Antibody variants against holo-[acyl-carrier-protein] synthase

The target was bacterial holo-[acyl-carrier-protein] synthase, the enzyme that attaches a phosphopantetheine arm to acyl carrier protein. The site spanned helices, strands and connecting loops, with small nonpolar side chains lying among serines, threonines and several glutamates.

Target sequence: MIIGTGIDLVDIPRFERTLERTPRLLQRLFAPSERTLRLASLAARYAAKEALIKALGGSDGVHWTEIEIASEPSGRPVFVLSGSTAAVVAERGITSLHLSMSHDAGLATAFVVAEGAPL

Starting antibody Fv: VH: QVQLVQSGAEVKKPGASVKVSCKASGYTFTDYFMNWVRQAPRQGLEWMGMIYAGSGLARYAQKFKDRVTMTRDTSTSTVYMELSSLRSEDTAVYYCARDPTTTNPNSKDYWGQGTLVTVSS VL: DIVMTQTPLSLSVTPGQPASISCRSSESPLYSSPSLYLYWYLHKPGQPPQLLIYLLSRRYSGVPDRFSGSGSGTDFTLKISRVEAEDVGVYYCMQYTFTSATFGGGTKVEIK

This is the structural model for those sequences.
């Protein structure tokens, strides 16, 4: 059963200016493993975290550094969750999160589907 | 320093219940899941369930779901695992363990010392 | 519940030689994140289990670089590039989901 969905779109040049203007923002928004990624990848991960929050229906108990977008060996993006953020997902009855990301033409986007217990 | 200190060994008869405690110190108790894992003699490790200390949300392995209850007390930073309708097969060492999943590379895993529960007639 | 199958059941290794332990899950992770939630533990008698590898391939703090984890799909491997005497014990894989975890049956590693 689908519990929620979320989509987000990020203007990469605007995202870059925001990071430059706010020196600690990178550390506030991204897990340590994510902080060395190139700009387009950071923007896509920002979009992914926003899309997840939309799929959850709000940000209560969600901490951005508890959300990591990692890659399976195939290159497929997946969420790695910890702490109170993992608890929020579990409390919603979510058993699977699906993530797709793309960037093109100066934009990054992400789409999230949250599913609960298989049929 | 992070410590997980469990209650002492117990001897029980078949059909009784046991309640094992795990007192946490040295970290923010309410931020983590706590797992319960057991090992019967000459057997492998067996996950029993987990509880989120912040809300008390618990999830149980299918094998134990009808007999196990996990609770916590945030005022004492203690989690509890209660196993009912004990059988001889429940003789094991029971461990609490803090959730090892982390996005922080400096985090460490922590286990309690183990609690021996013996079920015999 | 996911079933984790470990092979071999036991392994006897000459010191300094490599060792490889396999773990296979009963379910494909095609629509799930559990493939990265793969962990390896070492359990020595009289001690609690110790975490070696978390999130498929990441070495936990203080774990020597001779340990490496890998895998894809339902097949996962722990490799020890050069087995040392301190590596003796029983190795377990473990897979999480958001609602459960499962240990493999264990692989005993000995020095011959």
């Amino acid at each position: 059963m689908i519990i929620g969905t979320g989509i987000d779109l990020v203007d990469i040049p605007r995202f870059e200016r925001t990071l430059e203007r706010t020196p600690r923002l990178l550390q506030r928004l991204f897990a340590p493993s994510e902080r060395t990624l190139r700009l387009a990848s950071l923007a896509a991960r920002y979009a992914a975290k926003e899309a997840l929050i939309k799929a959850l229906g709000g940000s209560d108990g969600v901490h951005w550094t508890e959300i990591e977008i990692a890659s399976e060996p195939s290159g497929r993006p997946v969420f790695v969750l910890s702490g109170s953020t993992a608890a929020v997902v579990a409390e919603r009855g979510i058993t699977s999160l699906h993530l797709s990301m793309s960037h093109d033409a100066g934009l990054a986007t992400a789409f999230v589907v949250a599913e609960g217990a298989p049929l | 320093q992070v410590q997980l200190v469990q209650s002492g060994a117990e001897v029980k008869k078949p059909g009784a219940s046991v309640k094992v405690s795990c007192k946490a110190s040295g970290y923010t108790f309410t931020d983590y899941f706590m797992n319960w894992v057991r090992q019967a003699p000459r057997q492998g490790l067996e996950w029993m369930g987990m509880i989120y200390a912040g809300s008390g949300l618990a999830r149980y392995a299918q094998k134990f779901k009808d007999r196990v209850t996990m609770t916590r007390d945030t005022s004492t930073s203690t989690v509890y695992m209660e196993l009912s309708s004990l059988r001889s097969e429940d003789t094991a060492v029971y461990y609490c363990a803090r959730d090892p999943t982390t996005t922080n590379p400096n985090s460490k895993d922590y286990w309690g010392q183990g609690t021996l529960v013996t079920v015999s007639s | 519940d996911i079933v984790m199958t470990q092979t071999p059941l036991s392994l006897s290794v000459t010191p300094g030689q490599p060792a490889s332990i396999s773990c296979r899950s009963s379910e494909s992770p095609l629509y799930s994140s559990p493939s990265l939630y793969l962990y390896w533990y070492l359990h020595k008698p009289g001690q609690p289990p110790q975490l070696l590898i978390y999130l498929l391939s990441r070495r936990y703090s203080g774990v020597p670089d001779r340990f490496s984890g890998s895998g894809s799909g339902t097949d996962f491997t722990l490799k020890i590039s050069r087995v040392e005497a301190e590596d003796v014990g029983v190795y377990y894989c473990m897979q999480y989901t958001f609602t459960s975890a499962t240990f493999g049956g264990g692989t005993k590693v000995e020095i011959k």

All structures and binding effects here were computed rather than measured, and may be mistaken. Residues are numbered sequentially along each chain, without an antibody numbering scheme. Each round made replacements in the baseline, the best design up to that point, and was compared with it.

Round 1 paired heavy-chain Thr103Asp with light-chain Leu56Gln, and predicted affinity fell sharply. In CDR-H3, Thr103 had rested against target Ala31 and hydrogen-bonded to the backbone of target Thr65, while Leu56 in CDR-L2 had met target Pro73. The variant had no reliable placement on the target. Both replacements added polarity at nonpolar contacts, a plausible cost, but their effects could not be separated.

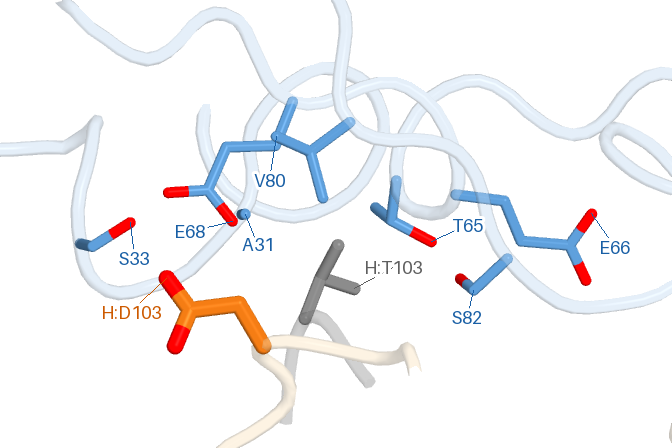
Heavy-chain Thr103Asp, with the old side chain gray, the new one orange, and target residues including Ala31, Thr65 and Glu66 blue. Only one of the repeated predictions is pictured each time, with dashes for its possible hydrogen bonds; only those that persist from model to model count as bonds in the text.

Round 2 combined heavy-chain Phe33Val and Thr101Leu with light-chain Arg58Phe, and was predicted to bind far worse. Phe33 in CDR-H1 had covered target Ala86 and Ala87, Thr101 had only grazed target Leu81 and Ser82, and Arg58 had formed a salt bridge with target Glu68. No dependable complex emerged. Shrinking the cover over the alanines or removing the positive charge could each have contributed.

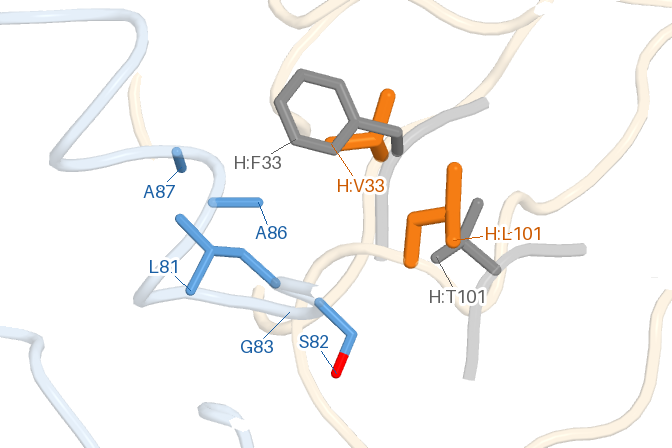
Heavy-chain Phe33Val and Thr101Leu, laid onto the baseline pose near target Leu81, Ser82, Ala86 and Ala87.

In round 3, heavy-chain Tyr52Arg with light-chain Ser32Arg and Ser35Thr was predicted to be very damaging. Tyr52 in CDR-H2 had lain against target Ser84 and Ala87. In CDR-L1, Ser32 had brushed target Ser96, and Ser35 had hydrogen-bonded to target Glu72. The new contacts were uncertain, though a flexible, charged arginine seemed a poor substitute for a flat ring over small residues.

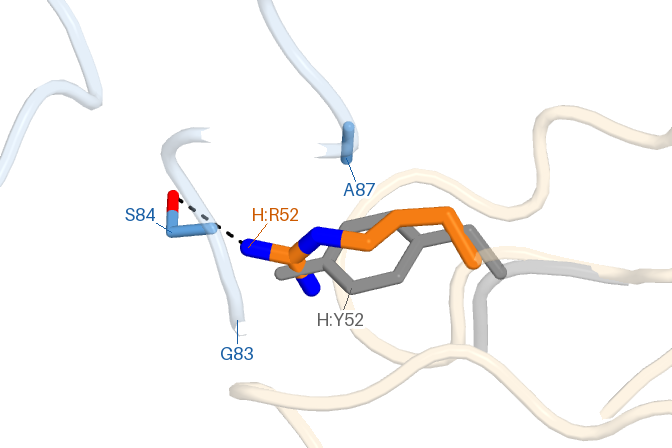
Heavy-chain Tyr52Arg beside target Gly83, Ser84 and Ala87.

Round 4 made heavy-chain Thr103Tyr and light-chain Phe98Asn, which together were expected to hurt badly. Phe98 in CDR-L3 had leaned on target Val89 and Thr95, and asparagine offered much less nonpolar surface. Tyrosine may also have been too bulky for the threonine's place by target Ala31 and Thr65. Without a trustworthy model of the complex, neither explanation could be singled out.

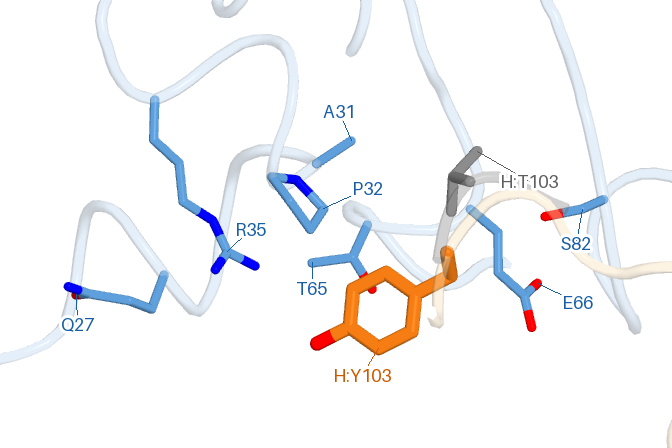
Heavy-chain Thr103Tyr among target Ala31, Pro32, Thr65 and Glu66.

With heavy-chain Asp31Tyr and Arg59Tyr in round 5, predicted affinity fell steeply. Asp31 had made only glancing contact with target Gly83 and Ser84, whereas Arg59 in CDR-H2 had hydrogen-bonded to the backbone of target Ala90. The variant could not be placed with confidence, so it remained unclear whether the added rings or the lost charges mattered more.

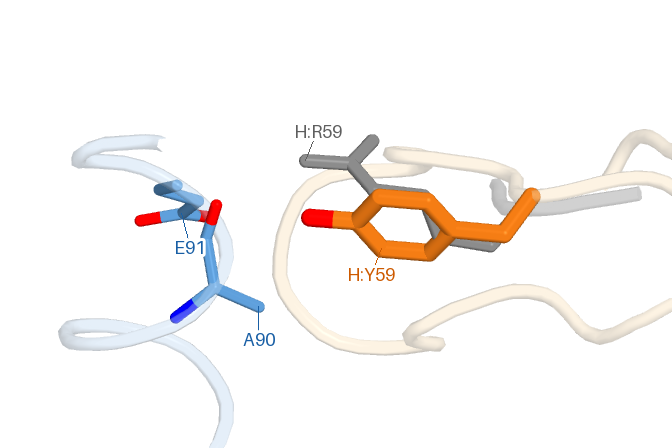
Heavy-chain Arg59Tyr, superimposed on the baseline pose near target Ala90 and Glu91.

Round 6 tested heavy-chain Tyr52Leu alone, and the variant was predicted to bind much worse. The tyrosine had sat against target Ser84 and Ala87, but with leucine no convincing binding arrangement remained. Hydrophobicity alone was apparently insufficient here, and the broad ring, its hydroxyl or both probably mattered.

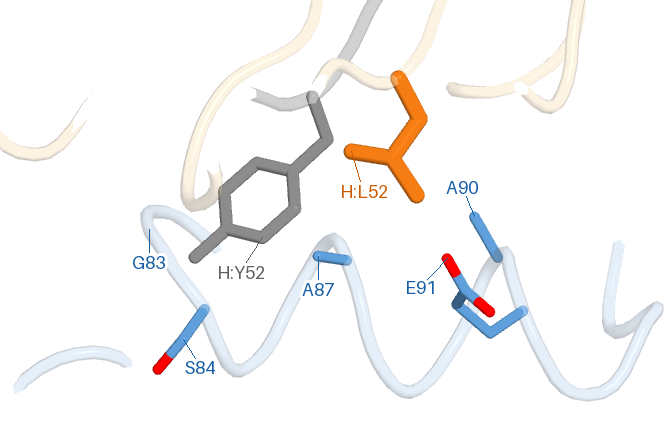
Heavy-chain Tyr52Leu with target Gly83, Ser84 and Ala87.

Round 7 introduced heavy-chain Leu57Val and light-chain Pro29Trp, and predicted affinity rose. In CDR-H2, Leu57 had contacted target Ala90 and Glu91, and the shorter valine settled against Ala87 and Glu91 on the same helix. Neither proline nor tryptophan at light-chain position 29 touched the target steadily. Elsewhere, heavy-chain Tyr52 gained a hydrogen bond to the backbone of target Ser84, heavy-chain Arg59 came against target Ala90, and the backbone of light-chain Leu36 bonded to target Glu72. This suggested a closer overall fit, which either replacement could have caused. Both entered the baseline.

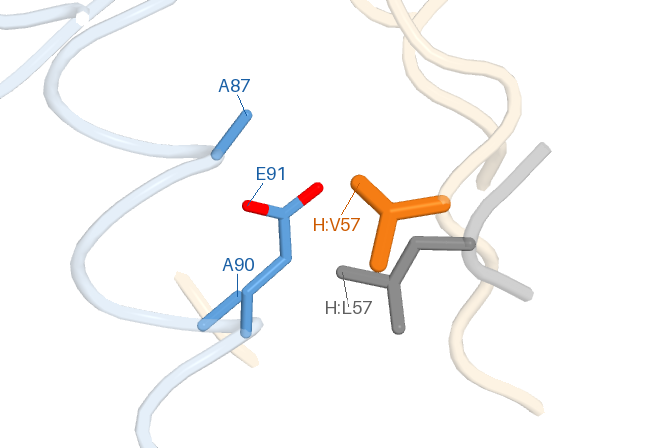
Heavy-chain Leu57Val alongside target Ala87, Ala90 and Glu91.

Light-chain Leu36Asn and Phe98Ile, in round 8, were predicted to be severely damaging. Leu36 in CDR-L1 had lain on target Val78 while its backbone bonded to target Glu72. Phe98 had reached target Val89 and the stretch from Ile94 to Leu97. The variant's position was unresolved. A polar amide could have suited Val78 poorly, and isoleucine was smaller than the ring it replaced, but this round could not divide the blame.

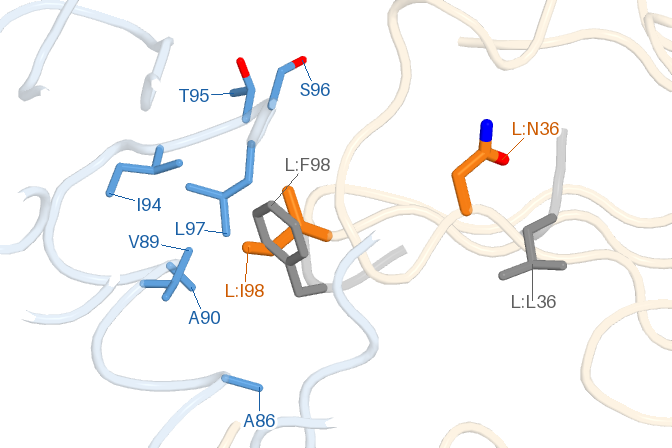
Light-chain Phe98Ile and Leu36Asn, with target residues including Val89, Ile94, Thr95 and Leu97.

Round 9 brought together heavy-chain Tyr52His and Arg59His and light-chain Thr99Ser, a set expected to hurt greatly. Tyr52 had spanned target Gly83, Ser84 and Ala87, and Arg59 had met target Ala90, each also hydrogen-bonding to the target backbone. Thr99 had scarcely reached target Ile94 and Thr95. No reliable new contacts could be assigned, although the histidines may have been too short to preserve those bonds.

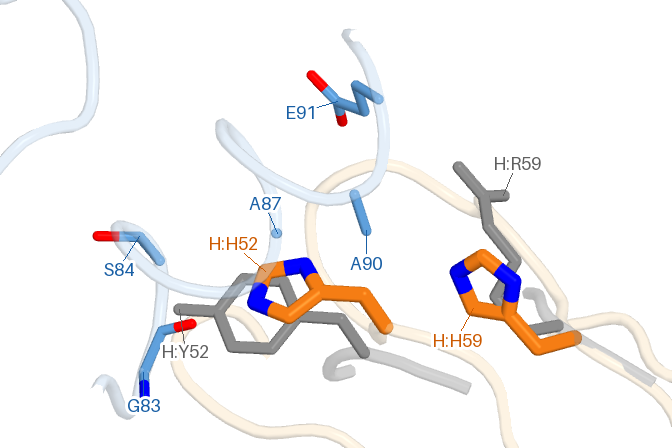
Heavy-chain Tyr52His and Arg59His near target Ser84, Ala87 and Ala90.

In round 10, heavy-chain Pro105Val was predicted to be tolerated, with essentially no change. Valine touched target Pro32 as the proline had, although heavy-chain Thr103 lost contact with target Ala31. Either compact nonpolar residue seemed adequate at this CDR-H3 position, and the baseline kept proline.

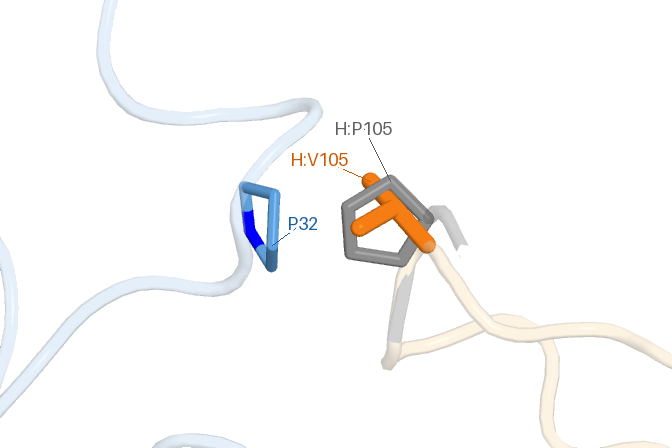
Heavy-chain Pro105Val next to target Pro32.

Round 11 made heavy-chain Thr101Gln, which was predicted to be advantageous. Threonine had only skimmed target Val80, Leu81 and Ser82, while the longer glutamine rested against Ser82. Nearby, heavy-chain Thr103 gave up target Ala31 and Thr65 for contact with target Val80 and a hydrogen bond to Ser82. Light-chain Ser35 also regained a hydrogen bond to target Glu72. The extra reach seemed to help CDR-H3 settle around Ser82, and Gln101 joined the baseline.

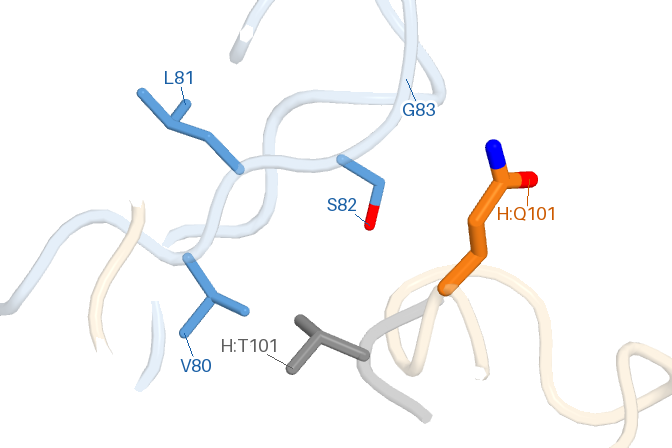
Heavy-chain Thr101Gln with target Val80, Leu81, Ser82 and Gly83.

Round 12 made heavy-chain Gln101Glu, and predicted affinity fell a long way. Glutamine had lain against target Ser82, whereas the glutamate variant found no dependable position. Since the two side chains are nearly the same size, chemistry was the likelier cause. Threonine and glutamine are both neutral and can donate hydrogen bonds, while glutamate brings a negative charge that is costly to shield from water.

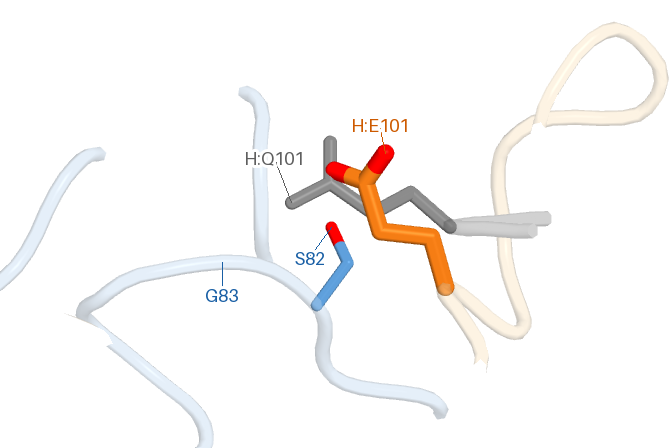
Heavy-chain Gln101Glu beside target Ser82 and Gly83.

Round 13 combined heavy-chain Ala58Thr with light-chain Tyr96Ala and Phe98Ile, and was predicted to bind better. Neither of the first two positions had a lasting target contact before or after. Ile98 kept the phenylalanine's contacts with target Thr95, Ser96 and Leu97 but gave up Leu81, Val89 and Ile94. Light-chain Thr99 gained contact with target Thr95, while heavy-chain Arg59 lost its bond to the backbone of target Ala90 and light-chain Tyr37 left target Val78. These contacts did not readily explain the gain. All three replacements were carried forward, and the acceptance of isoleucine here cast suspicion on Leu36Asn in round 8, although the backgrounds differed.

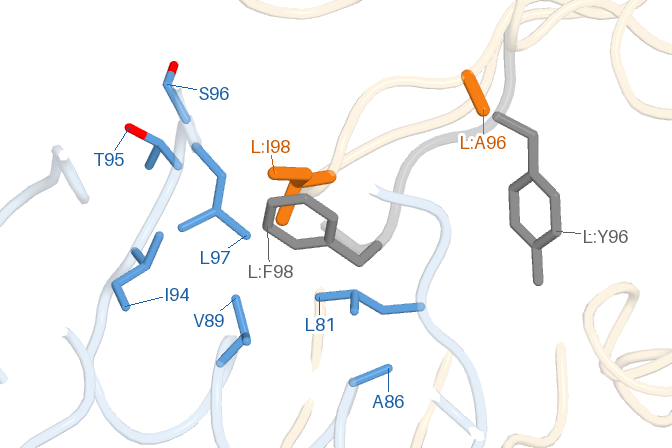
Light-chain Phe98Ile and Tyr96Ala, with target residues including Val89, Thr95, Ser96 and Leu97.

In round 14, heavy-chain Val57Phe and Pro100Ile with light-chain Tyr31His were expected to hurt. Phe57 retained target Ala90 and Glu91 but lost the valine's contact with Ala87. Position 100 had no steady contact either way, and His31, like the tyrosine, only brushed the target around His98. Heavy-chain Arg59 lost its packing against target Ala90, and heavy-chain Thr103 traded packing on target Leu81 and Ser82 for a bond to the backbone of target Thr65. Light-chain Ile98 gained target Val89 and Ala90, apparently too little to compensate. The baseline stood.

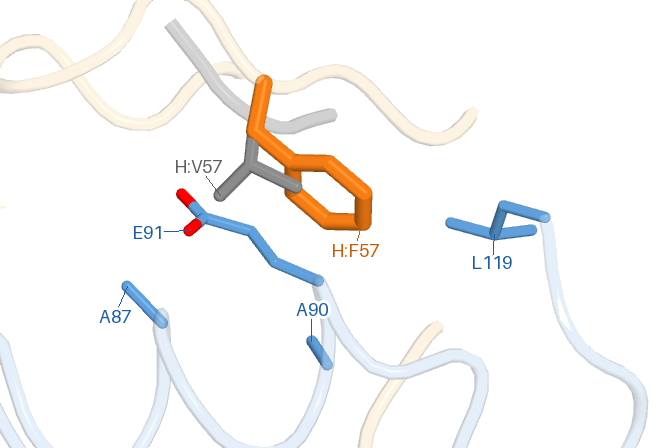
Heavy-chain Val57Phe near target Ala87, Ala90 and Glu91.

Round 15 paired heavy-chain Phe33Asp with light-chain Leu55Met, and was predicted to bind far worse. Phe33 had covered target Ala86 and Ala87, and Leu55 in CDR-L2 had touched target Val80. The new interface could not be modelled reliably. Placing a carboxylate over two alanines looked harsher than exchanging leucine for methionine, but neither was tested alone.

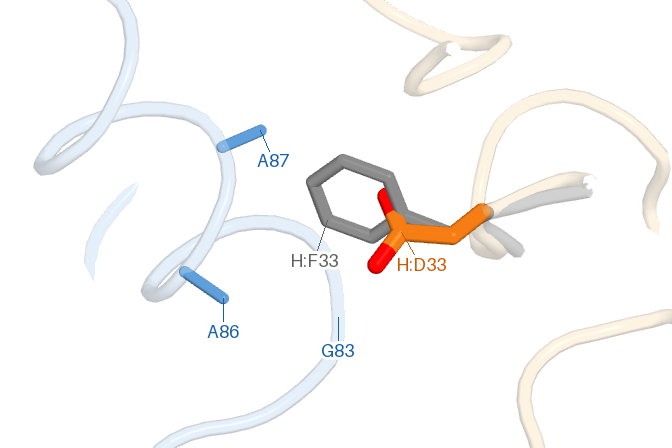
Heavy-chain Phe33Asp, overlaid on the baseline pose by target Gly83, Ala86 and Ala87.

The best design overall came from round 13 and was predicted to bind far better than the start, with a confidently modelled interface. It carried heavy-chain Leu57Val, Ala58Thr and Thr101Gln, and light-chain Pro29Trp, Tyr96Ala and Phe98Ile.

Final sequence: VH: QVQLVQSGAEVKKPGASVKVSCKASGYTFTDYFMNWVRQAPRQGLEWMGMIYAGSGVTRYAQKFKDRVTMTRDTSTSTVYMELSSLRSEDTAVYYCARDPQTTNPNSKDYWGQGTLVTVSS VL: DIVMTQTPLSLSVTPGQPASISCRSSESWLYSSPSLYLYWYLHKPGQPPQLLIYLLSRRYSGVPDRFSGSGSGTDFTLKISRVEAEDVGVYYCMQATITSATFGGGTKVEIK

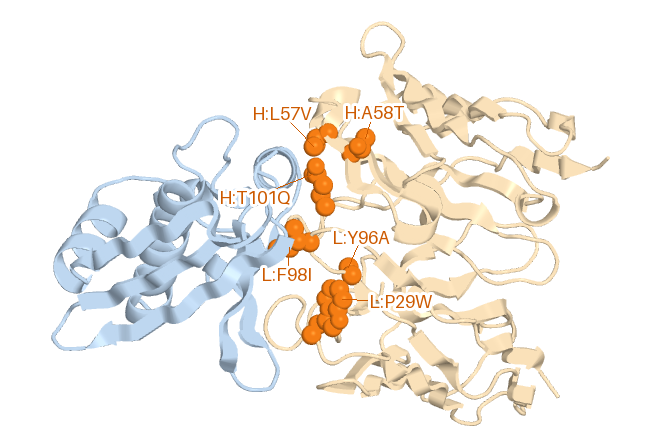
The whole final complex, with the target pale blue, the binder pale orange, and side chains that differ from the start as orange spheres.

Along the target helix from Ser84 to Glu91, the predictions favored aromatic rings over small residues: heavy-chain Tyr52 most clearly, and probably heavy-chain Phe33. Beside them, the best design had a compact heavy-chain Val57, with heavy-chain Ser55 bonding to target Glu91 and heavy-chain Arg59 reaching the backbone of target Ile94. Around target Ser82, the preference was for neutral polar side chains, heavy-chain Gln101 and Thr103, while heavy-chain position 105 accepted proline or valine.

On the target's strands and adjoining loop, the favored design set light-chain Leu36, Leu55, Leu56 and Ile98 against target Val78, Val80, Pro73 and Thr95 to Leu97, respectively. Light-chain Ser35 and Arg58 supplied polar partners for target Glu72 and Glu68. The predictions argued most directly against leucine at heavy-chain position 52 and glutamate at heavy-chain position 101. More tentatively, because those replacements came in groups, they favored keeping the nonpolar contacts nonpolar and leaving both interface arginines in place.